The target is a bacterial DUF1599 domain-containing protein.

Target sequence: MTPTYKHEKLGAEVGALVDAKQAAYGDAFGKAGQVLSVLYPDGIPLAKLNDALTVVRILDKLFRIATDRDALGESPWQDVAGYALLALERQRRMKDGRQQP

Starting minibinder sequence: SANLTPEETKEKADQLGDMFQDDYEILKAKVEASTFTEAEKKRHLSQLKGFNQFFQKIAKILYDGGKITIDEFEDILEYLDAQADVKAKILSN

All structures and binding effects described here are computed predictions, not experimental measurements.

The first mutant, A13Y+F51P, is far less likely to bind than the starting design, by the model. Originally, F51 in binder helix 2 rests against target V14, while A13 in helix 1 only grazes target L46. The mutant cannot be placed on the target with any confidence. Proline lacks the backbone NH that a helix needs, making F51P the natural suspect, but A13Y may contribute. The starting design remains the current lead.

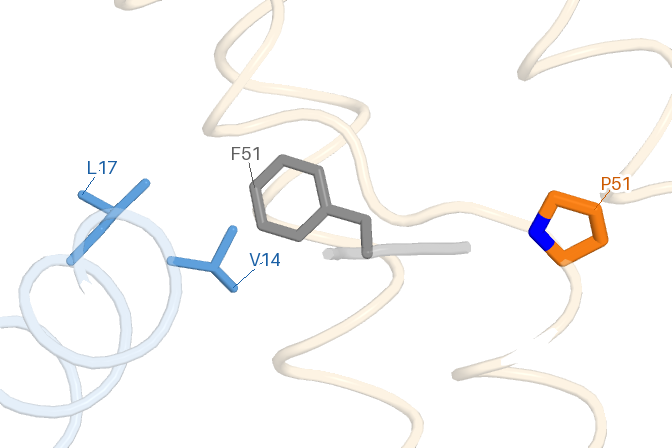
F51P near target V14 and L17, with the mutant overlaid on the earlier pose, the old side chain in gray, the new one in orange and target residues in blue. The close-ups each come from a single predicted structure, whose polar contacts are dashed; only those that persist from model to model count as bonds in the text.

K49M+L62I is predicted to diminish binding. Both edits lie in helix 2, where position 49 has no lasting target contact before or after and position 62 keeps touching target L46. Elsewhere, binder G66 gains a backbone hydrogen bond with target L46, while binder S46 loses its bond to the backbone of target L10. These mixed changes do not clearly explain the decline, and neither edit is kept.

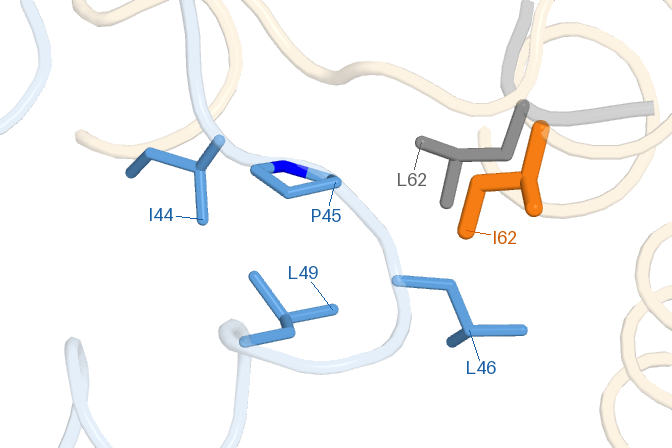
L62I beside target I44, P45, L46 and L49.

With I70E, the modelled interaction gets much weaker. I70, in binder helix 3, nestles against target L36 and I44, and with glutamate there no reliable binding arrangement emerges. Burying a charge among hydrophobic side chains means stripping away its water with little in return, which probably accounts for the effect. Isoleucine stays.

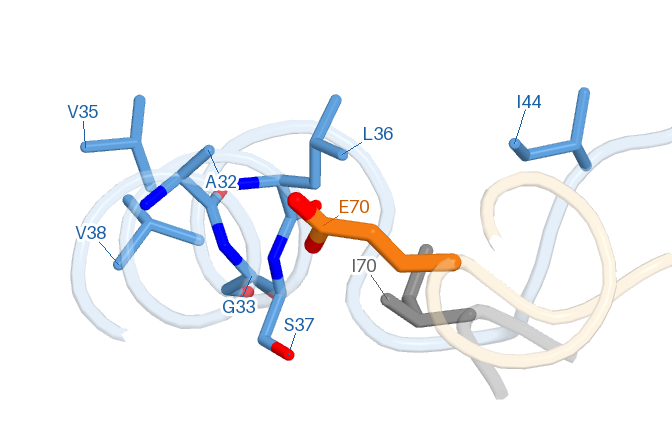
I70E, overlaid on the earlier pose, among target residues including G33, L36, S37 and I44.

K12R+E74M+D81V is predicted to be neutral. In helix 1, R12 leans more fully on target L46. In helix 3, M74 keeps target F29 and adds G33, while V81 still touches target K21 but gives up the salt bridge to it and the hydrogen bond to target Y25. The binder also shifts, and helix 2 loses some contacts. Gains and losses may cancel, and the current lead is unchanged.

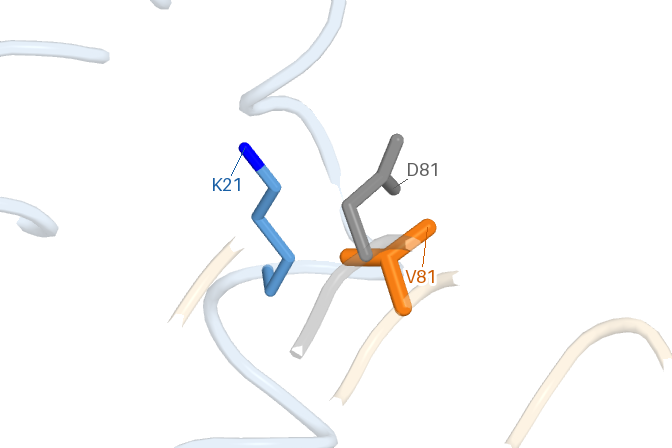
D81V next to target K21, with the old binder superimposed on the new pose.

The single edit L77F is predicted to be deleterious. Either side chain at this helix 3 position meets target F29 and V56, but in the mutant, binder R43 and Q47 let go of target E13 and V14, and binder S46 loses its hydrogen bond. The larger ring may fit less comfortably, with effects that reach helix 2. The edit is dropped.

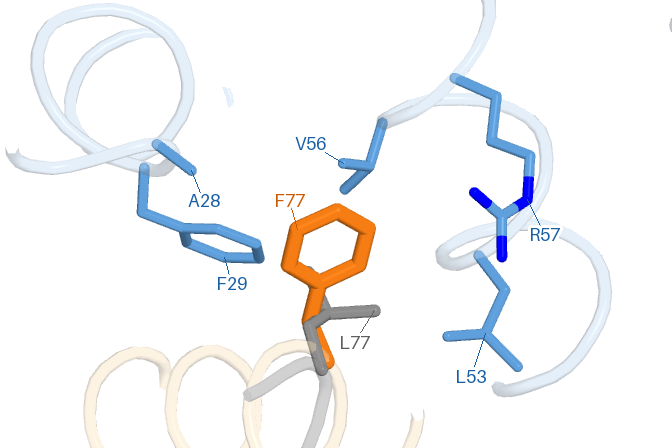
L77F with target A28, F29, L53, V56 and R57.

By the model, S46K+D81S is less likely to bind. K46 loses the contact that serine made with target L10. S81 stays against target K21 and Y25, but offers a hydrogen bond to K21 in place of aspartate's salt bridge and its bond to Y25. The binder shifts, and helix 2 loses contact with target E13 and V14. Either edit could be responsible, and both are set aside.

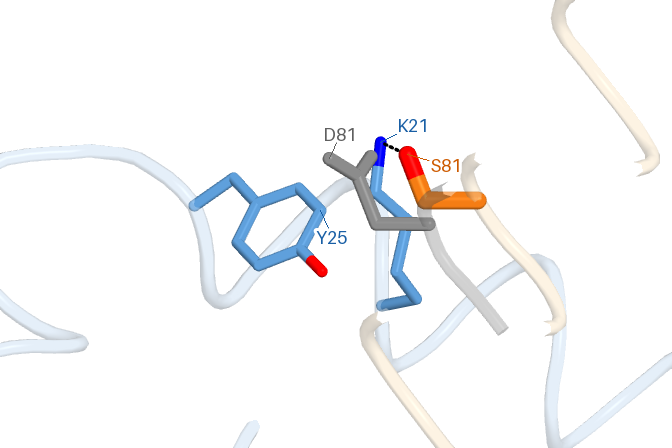
D81S with target K21 and Y25, the old binder superimposed on the new pose.

E78L is predicted to boost binding. This helix 3 position lies among target K21, Q22, Y25 and F29, where glutamate forms no salt bridge despite the nearby lysine. Leucine keeps these neighbors and also reaches target V18, while binder F54 and Y79 pick up target L10. Aromatic rings and the carbon stems of polar side chains can make a fairly greasy site, which plausibly suits leucine better. This mutant becomes the current lead.

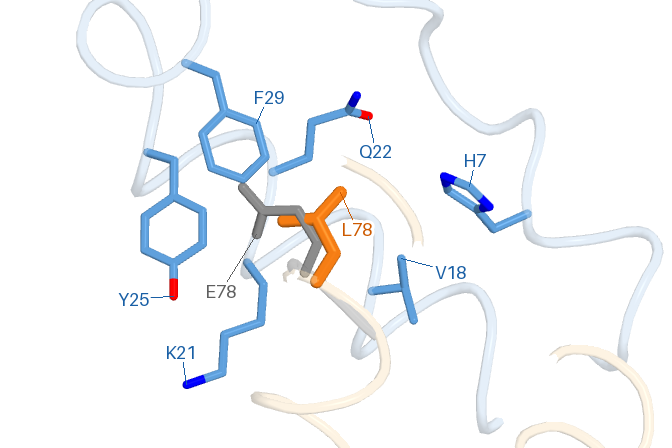
E78L among target residues including V18, K21, Q22, Y25 and F29.

Adding I68W+E74Y makes the modelled interaction far weaker. W68, in the loop before helix 3, preserves the backbone hydrogen bond with target I44 and reaches target L49. Y74 spreads from target F29 to A32, G33 and L36, and hydrogen bonds to the G33 backbone. The added contacts do not explain the loss, although fitting two bulky rings could carry a cost in strain. Neither edit goes forward.

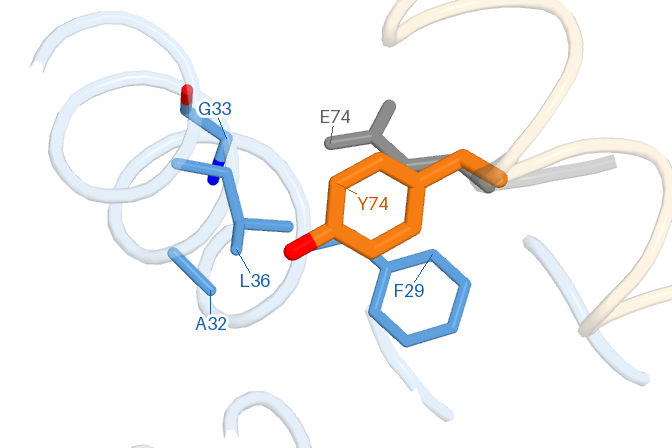
E74Y against target F29, A32, G33 and L36.

E74L+D75E+L80M, all in helix 3, is predicted to be beneficial. L74 sits against target F29, as glutamate did. E75 gives up aspartate's salt bridge with target K6 and contact with target H7, and position 80 only brushes target L53 either way. Removing a charge beside an aromatic ring may help, but the contacts show no obvious gain and no edit can be credited alone. All three join E78L in the current lead.

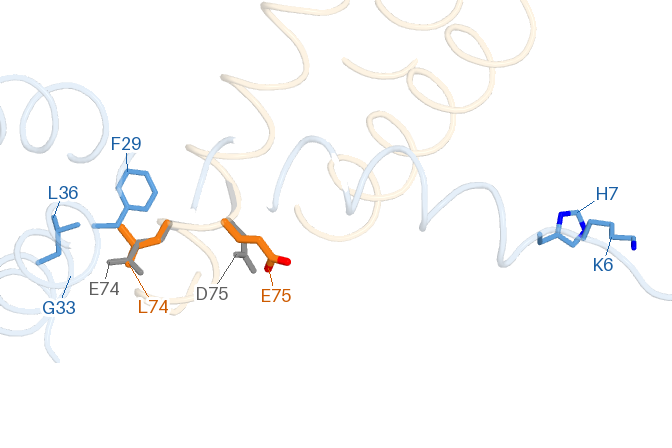
E74L and D75E with target K6, H7, F29, G33 and L36.

A2M+L4P leaves predicted binding about the same. Both edits fall in the binder's N-terminal loop, where position 2 merely skims the target and P4 touches target A47 as leucine did. This end of the chain seems tolerant, perhaps because proline has no helix to disrupt here. The current lead stands.

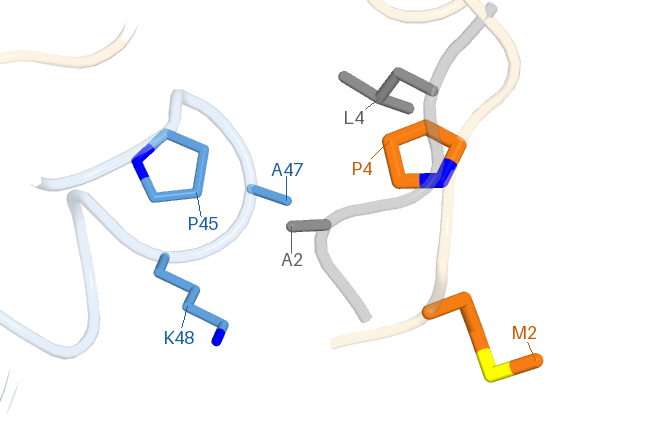
A2M and L4P near target P45, A47 and K48.

The mutant K49M+L74K is about as likely to bind as the current lead, by the model. Binder K49 by now touches target L10, and methionine extends that contact to target Y5. K74 lies along target F29 and hydrogen bonds to its backbone, while binder F73 loses target V56. Lysine's long carbon stem may stand in for leucine, suggesting that position 74 need not be strictly hydrophobic. The edits are not adopted.

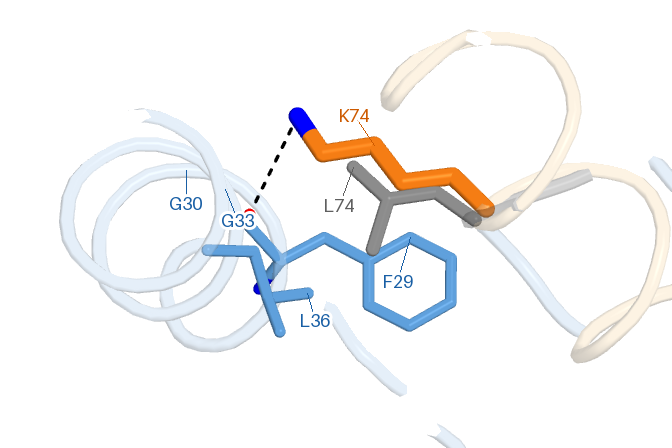
L74K beside target F29, G30, G33 and L36.

S46H+K49M+I70L is predicted to diminish binding sharply. In the current lead, binder S46 hydrogen bonds to target E13, whereas H46 only grazes target V14. M49 loses target L10, and L70 retains target G33, L36 and S37 but no longer reaches I44. Since K49M is tolerated alongside L74K, suspicion falls on the other two edits, though their effects cannot be separated. All three are discarded.

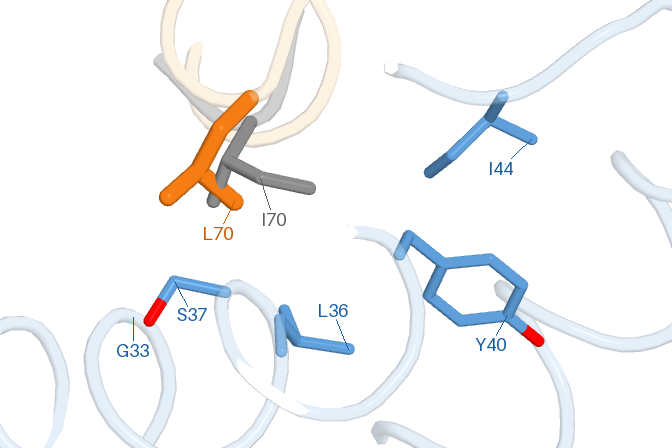
I70L with target G33, L36, S37, Y40 and I44.

With I70H alone, the modelled interaction gets weaker. Histidine hydrogen bonds to the backbone of target L36 and Y40 but abandons G33 and I44. Farther along helix 3, binder L77 loses target F29, and binder D81 loses its salt bridge with target K21. The new polar bonds apparently cannot replace isoleucine's hydrophobic fit, a reading consistent with the glutamate and leucine mutants. I70 is retained.

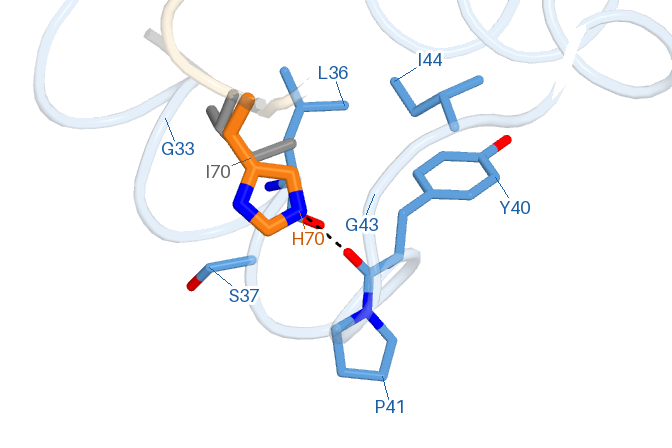
I70H among target residues including L36, S37, Y40, P41 and I44.

I76Y+L77V makes the design more likely to bind, by the model. In helix 3, I76 has no lasting target contact, whereas tyrosine reaches target L49 and L53. The smaller V77 keeps target F29 and releases V56. Binder L62, K67 and I68 also gain contacts along the target loop from D42 to P45, although the salt bridge from binder D81 to target K21 is lost. The ring may cover unused hydrophobic surface while valine eases the fit, which would agree with the L77F result, but neither edit is tested alone. Both enter the current lead.

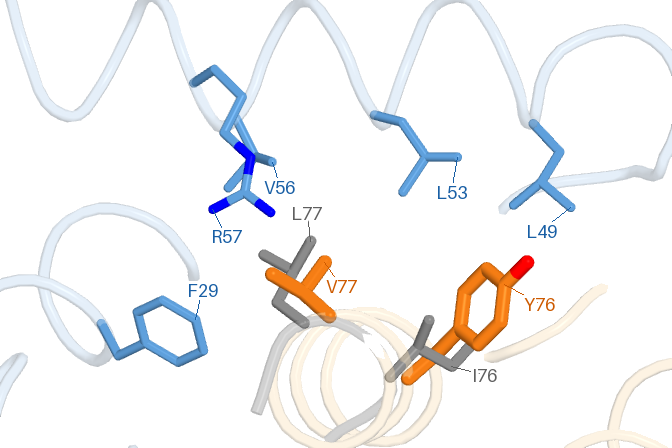
I76Y and L77V with target F29, L49, L53, V56 and R57.

F73Y+A82F+D85G is predicted to be strongly deleterious. Binder F73 occupies a hydrophobic pocket formed by target L36, I44, L49, A52, L53 and V56. Tyrosine hydrogen bonds to the target backbone there but loses close contact with L36 and V56. Later in helix 3, F82 adds contact with target K21, while G85 forfeits the salt bridge to it. A hydroxyl in a greasy pocket, crowding at 82, the lost charge pair and a helix-loosening glycine could each contribute. The mutant is set aside.

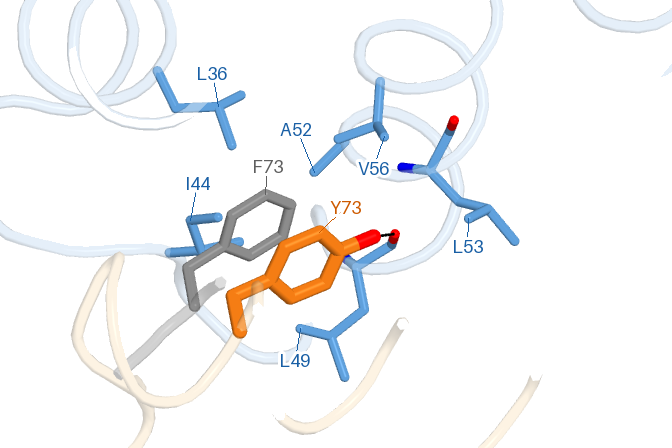
F73Y surrounded by target L36, I44, L49, A52, L53 and V56.

With G66M+L74I, the modelled interaction is essentially unchanged. Binder loop residue G66 hardly meets target P45, and methionine finds no stable partner. I74 rests on target F29 just as leucine does, while binder L62 loses target P45. Exchanging similar side chains at 74 appears to matter little, and the current lead is kept.

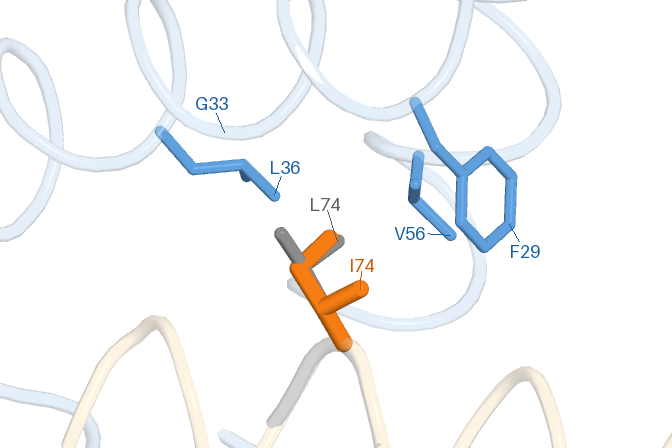
L74I near target F29, G33, L36 and V56.

The best design overall carries E74L+D75E+I76Y+L77V+E78L+L80M, all in helix 3. By the model it is far more likely to bind than the starting design, and its interface is predicted with confidence.

Final sequence: SANLTPEETKEKADQLGDMFQDDYEILKAKVEASTFTEAEKKRHLSQLKGFNQFFQKIAKILYDGGKITIDEFLEYVLYMDAQADVKAKILSN

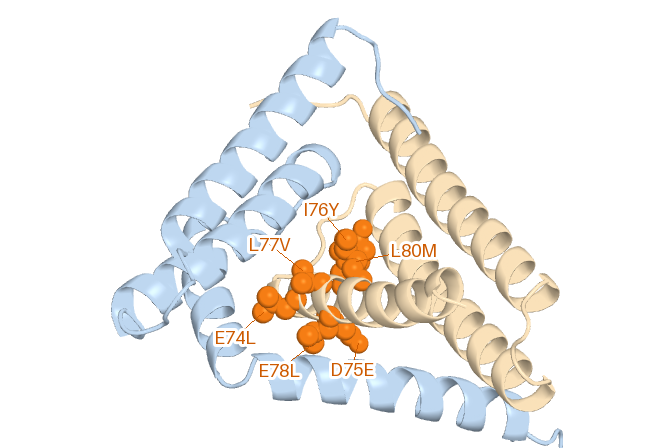
The whole final complex, with the target in pale blue, the binder in pale orange and side chains that differ from the start as orange spheres.

The predictions favor a binder whose helix 3 presents a closely fitted, mostly hydrophobic face. That means isoleucine at 70 against target L36 and I44, phenylalanine at 73 in the neighboring pocket, and leucine at 78 among target V18, Y25 and F29. Tyrosine at 76, over target L49 and L53, is favored together with a compact valine at 77. Leucine at 74 is favored in combination with E75 and M80, though isoleucine and lysine also appear acceptable beside target F29.

Around this core, the favored design holds binder F51 against target V14 and pairs the backbones of binder I68 and target I44. Its polar side chains have matching partners: binder S46 with target E13, binder D81 with target Y25 and R57, and binder D85 with target K21.

The predictions argue against a charged or polar residue at 70, phenylalanine at 77 and a return to glutamate at 78. Because they appear only in combinations, the case is less certain against proline or glycine in the contacting helices, large rings at 68, 74 and 82, and tyrosine at 73. Overall, the model favors side chains that match the local shape and chemistry of the target over those that simply touch more of it.